Engineer: The target is a phage protein from Erwinia tracheiphila, possibly just one domain of it, and the binder is a 79-residue minibinder.

Target sequence: MPAKLLMKEILQVTPDSKAELVIWEVDPAVKTSNHKYKYRLAYIVSNTCVVRYDNEAGKGDHKHIGDTEVKTIFTTVQQLLKDFWTDVKIFQR

Starting binder: QEASRRILFREVVDWAKENSPLPESEKRLLDRMLALDDPEIRRKFYRFMFIKASGDPDATERYWRKVLKDVEAEERRRQ

Predicted starting complex, target first:
């Protein structure tokens, strides 16, 4: 089953924080998602992941903000990236 | 795998141009980045998206100027 790597980036944000972005196009789709993507977006501050979006854990599309886990709705990769950055910005306040 | 990364990059850049009221100079810089199709420049574009989303206009401008210099340098190397 071919998987296509669409994005794999590590972006330094501050000396103490980074964003790790991994997105695959997969066929067949991840069992718990109704779209063709498999992803993990993580914002890490001093080795602690404080914001994460993923659909890899068998829970469908969801996010973690600190200790809170929330279901999400996937539309496009572009919107996924925007939503992730928005939550990272809110967390930095 | 690199071909798939280039396709997504084009889609994200096109989306940014359609969904943001950008000055013409910024749109032209994005087109230059697409034409170069360089992995390092692509990574800098993704970082720029993050910096711009942070809402700090001075950091955004500083980083955009850095990206412009890197694009110009790469264009010179290819001539």
């Amino acid at each position: 089953m071919p998987a296509k790597l669409l994005m794999k980036e590590i972006l330094q944000v501050t000396p103490d924080s980074k964003a790790e972005l991994v997105i695959w196009e997969v066929d067949p789709a991840v069992k718990t998602s109704n779209h063709k993507y498999k992803y993990r977006l993580a914002y890490i501050v001093s080795n602690t992941c404080v914001v994460r979006y993923d659909n890899e854990a068998g829970k469908g599309d969801h996010k973690h903000i600190g200790d809170t886990e929330v279901k999400t709705i996937f539309t496009t990769v572009q919107q996924l990236l925007k939503d992730f950055w928005t939550d990272v910005k809110i967390f930095q306040r | 795998q690199e071909a798939s990364r280039r396709i997504l990059f084009r889609e994200v850049v096109d989306w940014a141009k359609e969904n943001s009221p950008l000055p013409e100079s910024e749109k032209r810089l994005l087109d230059r980045m697409l034409a170069l199709d360089d992995p390092e420049i692509r990574r800098k574009f993704y970082r720029f998206m993050f910096i711009k989303a942070s809402g700090d206009p001075d950091a955004t401008e500083r980083y955009w100027r850095k990206v412009l210099k890197d694009v110009e340098a790469e264009e010179r190397r290819r001539q």

Where is the site?

Analyst: It spans the target's strand residues around Leu5 to Leu11 and a helix bearing Gln78, Leu81, Lys82 and Trp85. The binder meets it with helices 1 and 3. All structures and binding effects here are computed predictions and may be mistaken.

Engineer: The first trial is Arg5Gln, in the binder's helix 1. What happens?

Analyst: Predicted binding is improved, so the substitution is kept. Glutamine rests against target Leu5 and Leu6 just as arginine does. The contacts don't explain the gain, though shedding a positive charge near target Lys8 may help.

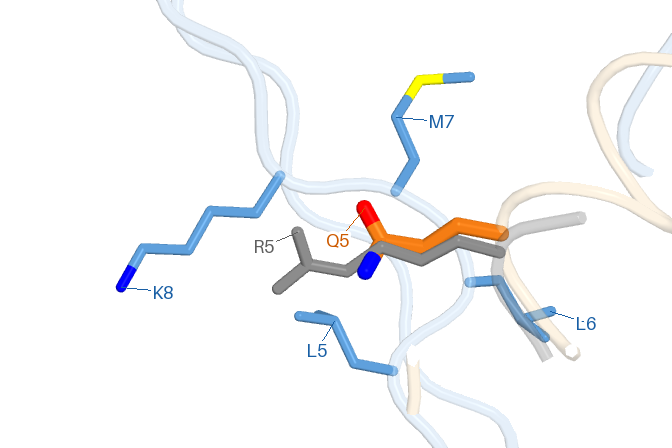
Arg5Gln beside target Leu5, Leu6, Met7 and Lys8, with the old side chain gray, the new one orange and target residues blue. In every panel, a dashed line is a polar contact in that particular model; only those that persist from model to model count as bonds in the text.

Engineer: What about Met49Phe/Phe50Ala, in helix 3?

Analyst: The pair improves predicted binding and is carried forward. Binder Phe50 reaches target Leu11, Val13, Ala19, Leu21, Phe84, Trp85 and Val88, while alanine keeps only Leu11 and Trp85. Phe49 merely grazes Trp85, which methionine lies against. Lost contacts don't account for a gain, but perhaps less bulk at 50 lets the helix seat better.

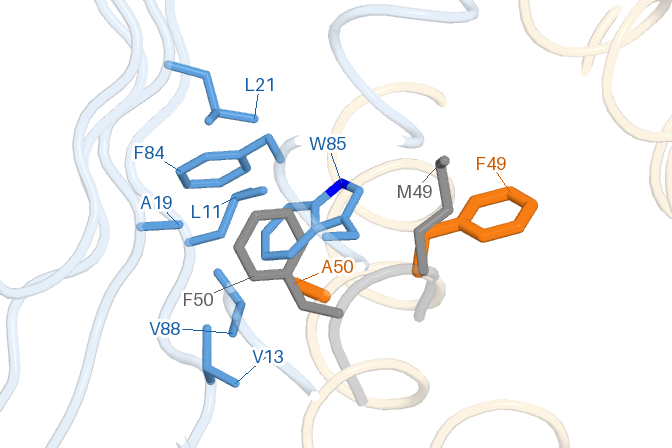
Met49Phe/Phe50Ala with target Leu11, Val13, Ala19, Leu21, Phe84, Trp85 and Val88.

Engineer: And Ser4Ala/Glu72Ala, in helices 1 and 4?

Analyst: Predicted binding is sharply reduced, with no reliable placement of the binder. Its Ser4 only brushes target Lys4, Leu5 and Leu6, and its Glu72 has no consistent contact, so the interface offers little explanation. Both residues stay as they are.

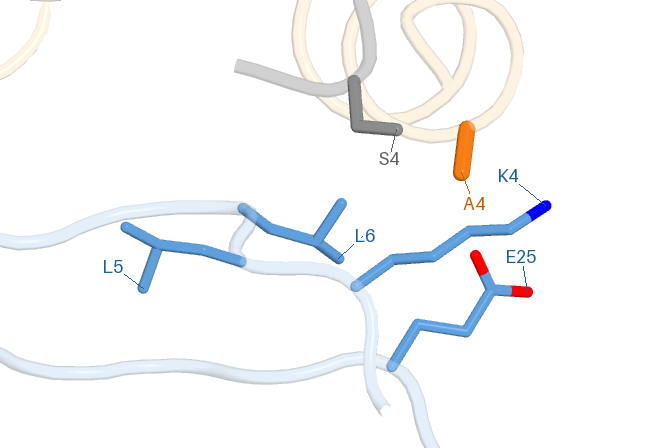
Ser4Ala near target Lys4, Leu5, Leu6 and Glu25.

Engineer: What does Lys52Val do in helix 3?

Analyst: It leaves predicted binding essentially unchanged and isn't adopted. The lysine has no lasting contact, and valine just skims target Lys89. Target Leu11 trades binder Tyr46 for Arg43 as a partner, apparently an even exchange.

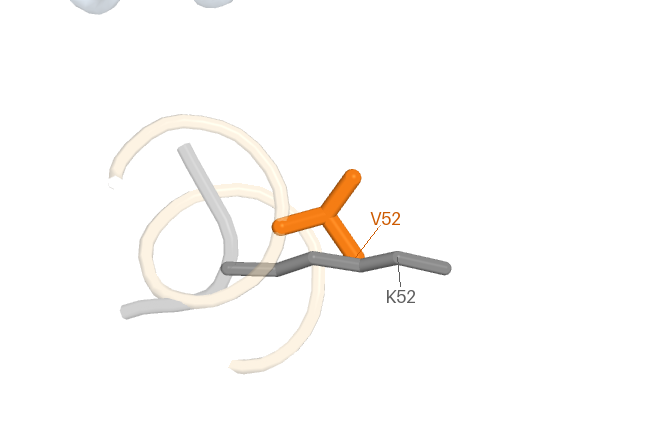
Lys52Val, with no target residue close enough to be drawn.

Engineer: How does Tyr46Arg/Phe49Ile fare, in the same helix?

Analyst: Predicted binding is greatly reduced, and no dependable pose emerges. In the best design so far, which stands, Tyr46 covers target Met7, Glu9 and Leu11, and Phe49 lightly touches Trp85. Arginine may replace the ring poorly on that partly nonpolar surface, but the isoleucine could also be responsible.

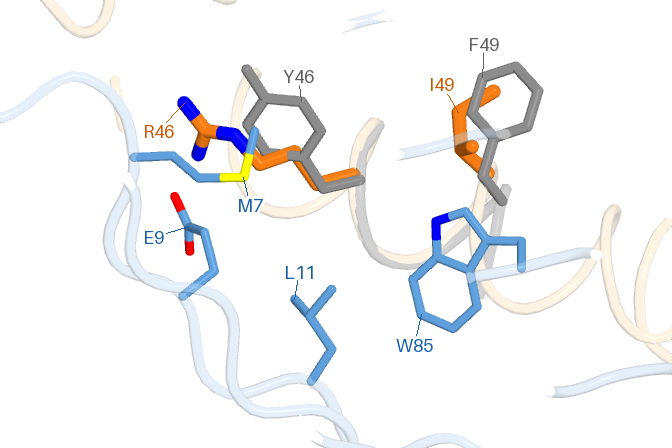
Tyr46Arg/Phe49Ile laid onto the earlier pose, with target Met7, Glu9, Leu11 and Trp85.

Engineer: What about Ala53Val, further along helix 3?

Analyst: Predicted binding is about the same, so alanine remains. Both side chains sit against target Trp85. The larger one seems to fit without finding another partner.

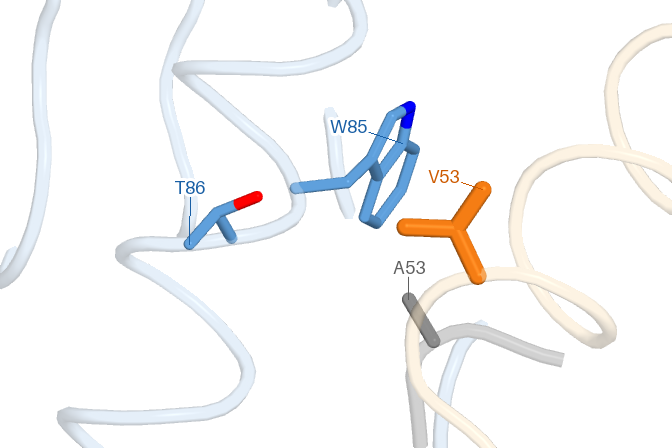
Ala53Val near target Trp85 and Thr86, with the old binder laid onto the new pose.

Engineer: And Arg47Ser/Ser54Thr, also in helix 3?

Analyst: With these, predicted binding is improved, and both are kept. Position 47 gives up a hydrogen bond to the backbone of target Gln12 for a faint touch on Leu11. Thr54, like serine, grazes target Val13, Thr14 and Gln92, while binder Ile51 newly meets Val13. That nonpolar contact may outweigh the lost bond, though neither substitution can be credited alone.

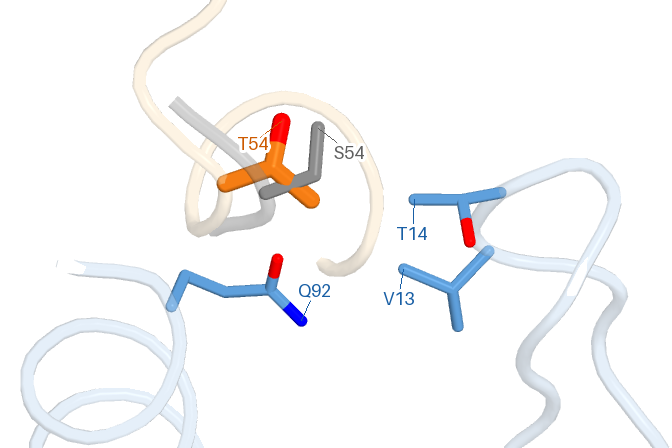
Ser54Thr with target Val13, Thr14 and Gln92.

Engineer: What comes of Gln5Leu/Leu8Ala/Tyr46Met?

Analyst: A large reduction in predicted binding, with no trustworthy pose, so all three are dropped. Binder Gln5 normally lies on target Leu5 and Leu6, Leu8 on Leu6, Met7 and Val77, and Tyr46 on Met7, Glu9 and Leu11. Shortening Leu8 and removing the ring could weaken both helices' hold on the strand.

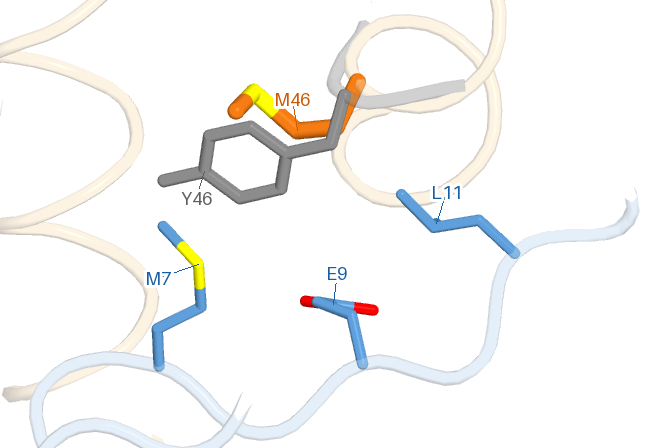
Tyr46Met laid onto the earlier pose, with target Met7, Glu9 and Leu11.

Engineer: How about Glu11Asn/Ala50Arg, in helices 1 and 3?

Analyst: Predicted binding is heavily reduced, and the binder's position becomes uncertain. The pair is discarded. Binder Glu11 only skims target Gln78, whereas Ala50 sits against Trp85, where a long, charged arginine may be hard to accommodate.

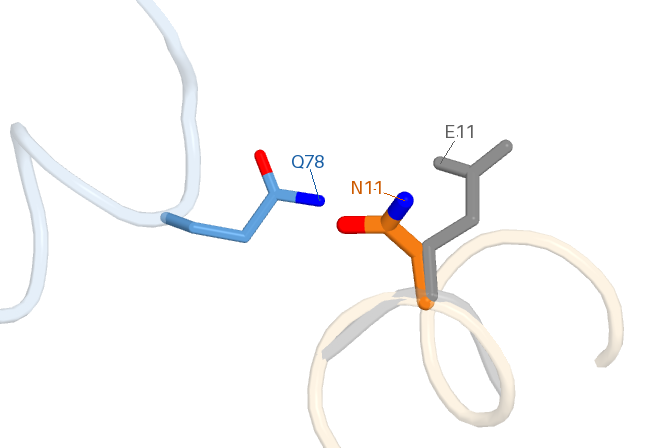
Glu11Asn laid onto the earlier pose, with target Gln78.

Engineer: And leucine at both positions, Glu11Leu/Ala50Leu?

Analyst: Again predicted binding is strongly reduced, with no convincing pose, and neither is kept. Leucine is uncharged, so crowding beside target Trp85 would fit both trials, and the earlier gain when Phe50 shrinks. But both trials also remove binder Glu11, whose loss could matter instead.

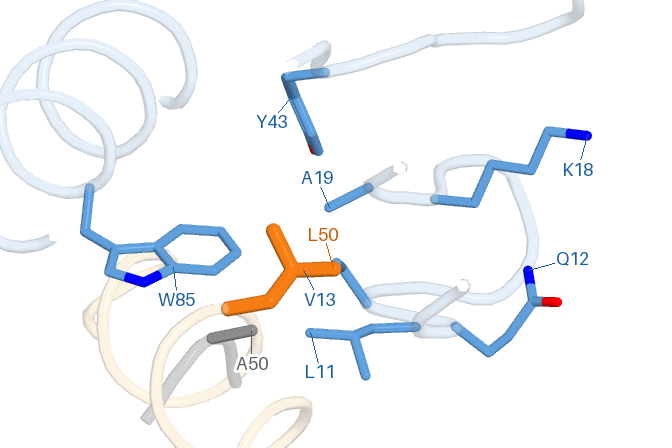
Ala50Leu laid onto the earlier pose, with target Leu11, Gln12, Val13, Lys18, Ala19, Tyr43 and Trp85.

Engineer: What about combining Lys52Val/Ala53Val?

Analyst: Together they improve predicted binding and are retained. Val52 has no regular contact, but Val53 reaches target Lys82 as well as Trp85. Binder Phe49 gains target Leu81, Arg43 gains Leu11, and Glu11 forms a backbone hydrogen bond to Gln78. Binder Tyr46 loses Leu11 and Ile51 loses Val13, suggesting a small shift toward the target's helix. Each valine alone is neutral, though in a design lacking Arg47Ser/Ser54Thr, so the gain may depend on that pair too.

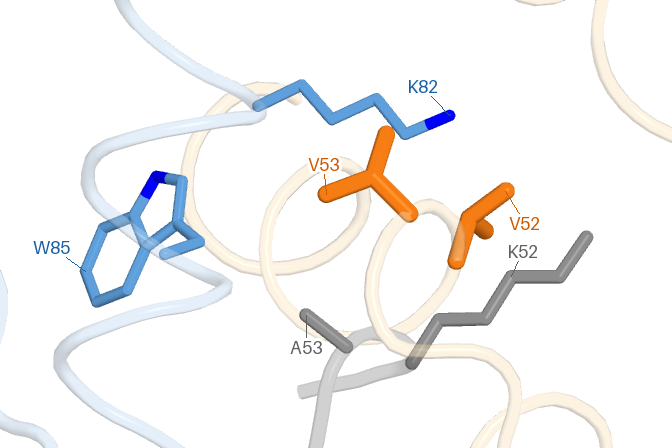
Lys52Val/Ala53Val with target Lys82 and Trp85, the old binder laid onto the new pose.

Engineer: What does Gln1Asp/Ser4Gly/Gln5Ser do at the binder's N-terminus?

Analyst: Predicted binding is reduced, so the set is left behind. Asp1 goes beyond glutamine's light touch, leaning on target Lys4 and making a backbone-to-backbone hydrogen bond with Leu5. Ser5 bonds to the backbone of target Leu6, and binder Phe49 settles on Trp85. However, Gln5's packing against Leu5 and Leu6 disappears, and Gly4 brushes only Leu6. That loss, or glycine loosening the helix, may outweigh the new bonds.

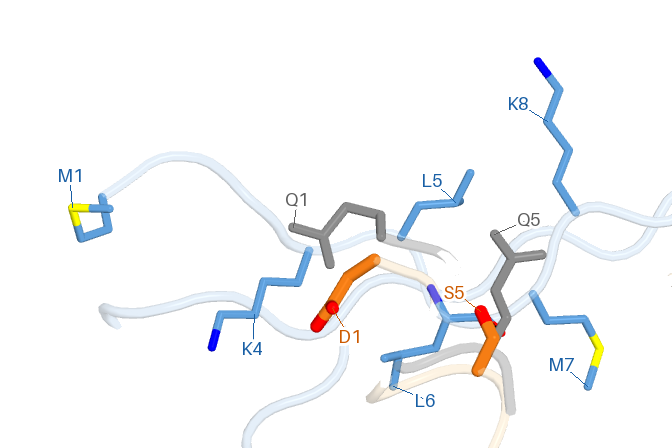
Gln1Asp and Gln5Ser with target Met1, Lys4, Leu5, Leu6, Met7 and Lys8.

Engineer: And Ser4Leu/Tyr46Phe?

Analyst: Here predicted binding is much reduced, and the binder takes a different pose. Leu4 presses on target Leu6 and Val77, beyond serine's glancing contacts, while Phe46 meets Leu11 instead of Met7 and Glu9. Added bulk or the missing tyrosine hydroxyl may displace the binder. The best design so far stands.

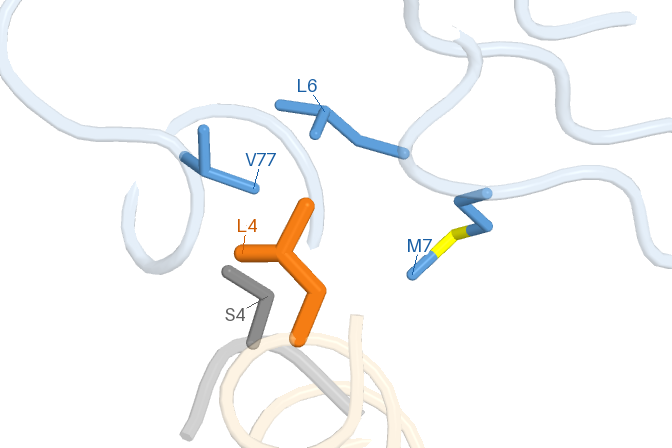
Ser4Leu with target Leu6, Met7 and Val77, the old binder laid onto the new pose.

Engineer: What about Val12Thr/Glu61Gln/Trp64Ala, in helices 1 and 4?

Analyst: Predicted binding is improved, and all three go forward. Valine contacts target Gln78 and Leu81. Threonine, similar in shape, loses Leu81 but adds a hydrogen bond to Gln78, while binder Glu11 loses its own. Binder Gln1 also settles on target Leu5. The new bond is a plausible cause, but positions 61 and 64, despite lacking steady contacts, could act through the fold.

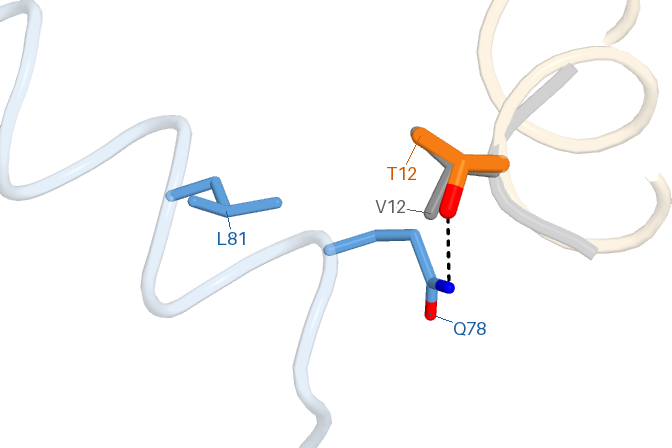
Val12Thr with target Gln78 and Leu81.

Engineer: How does Arg43Gln/Ser47Trp/Asp56Thr do?

Analyst: Predicted binding is effectively unchanged, so none is adopted. Gln43 keeps arginine's contacts with target Glu9 and Leu11, adding hydrogen bonds to Glu9 and the Ile10 backbone. Trp47 spreads over target Leu11, Val13 and Trp85, where serine hardly reaches Leu11. Position 56 makes no steady contact either way. Binder Trp15 loses target Lys82, which may offset the additions.

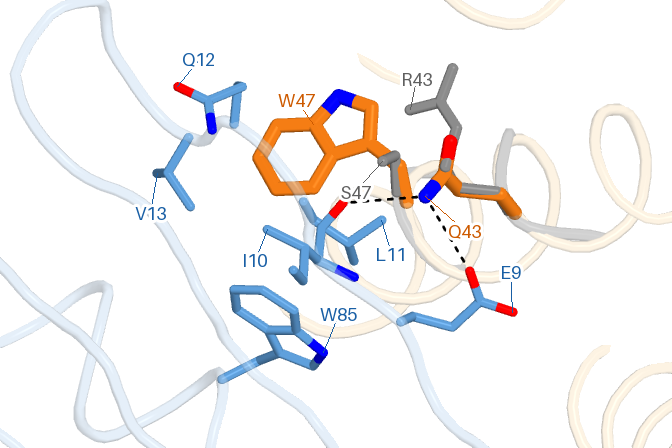
Arg43Gln and Ser47Trp with target Glu9, Ile10, Leu11, Gln12, Val13 and Trp85.

Engineer: And Gln1Ser/Thr12Asp?

Analyst: Predicted binding is severely reduced, leaving no credible pose, and the pair is rejected. Serine may be too short to replace Gln1 on target Leu5. Aspartate puts a charge where Thr12 nestles against and bonds to target Gln78, which could be costly.

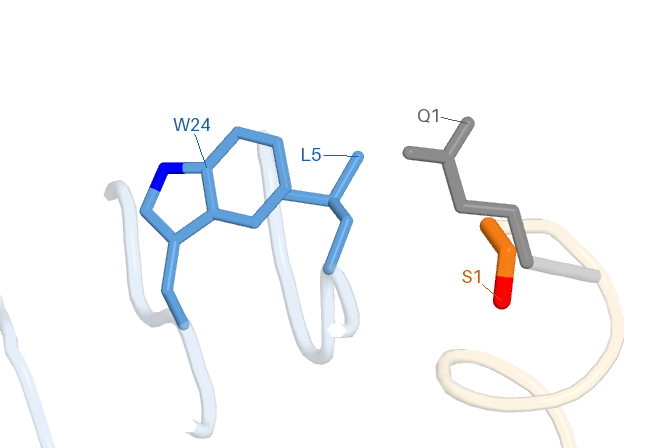
Gln1Ser laid onto the earlier pose, with target Leu5 and Trp24.

Engineer: Which design is best overall?

Analyst: The one carrying Arg5Gln/Val12Thr/Arg47Ser/Met49Phe/Phe50Ala/Lys52Val/Ala53Val/Ser54Thr/Glu61Gln/Trp64Ala. Its predicted binding is greatly improved over the start, and its interface is modelled with confidence.

Final binder: QEASQRILFRETVDWAKENSPLPESEKRLLDRMLALDDPEIRRKFYSFFAIVVTGDPDATQRYARKVLKDVEAEERRRQ

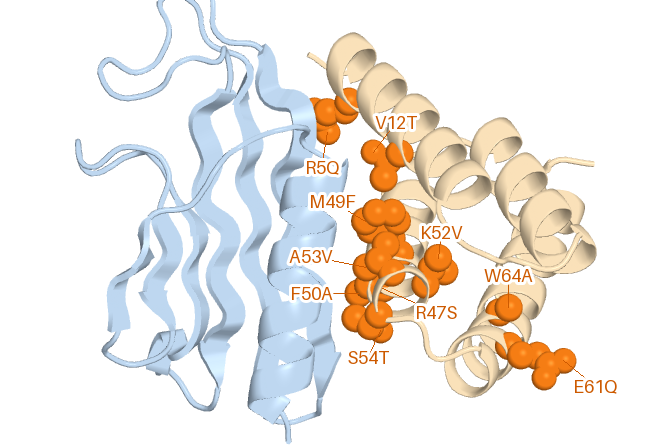
The final complex, with the target pale blue, the binder pale orange and side chains that differ from the start as orange spheres.

Engineer: So what does this target want from a binder?

Analyst: Along helix 1, the predictions favor glutamines at 1 and 5 against the target's strand leucines, and a hydrophobic Leu8 against Leu6, Met7 and Val77. A small, neutral Thr12 bonds to target Gln78, and aromatic Trp15 covers Gln78 and Lys82.

Along helix 3, they favor a long polar side chain at 43 over target Glu9 and Leu11, and tyrosine at 46 over Met7 and Glu9. Binder Phe49 lies on target Leu81, while compact Ala50, Val53 and Thr54 line Trp85, the last two also reaching Lys82 and Lys89 respectively.

They disfavor enlarging binder Ala50, shortening Leu8, putting a charge at 12, or replacing Ser4, Glu11 or Tyr46, though each warning comes from combined substitutions. Extra contacts or hydrogen bonds alone don't ensure better predicted binding.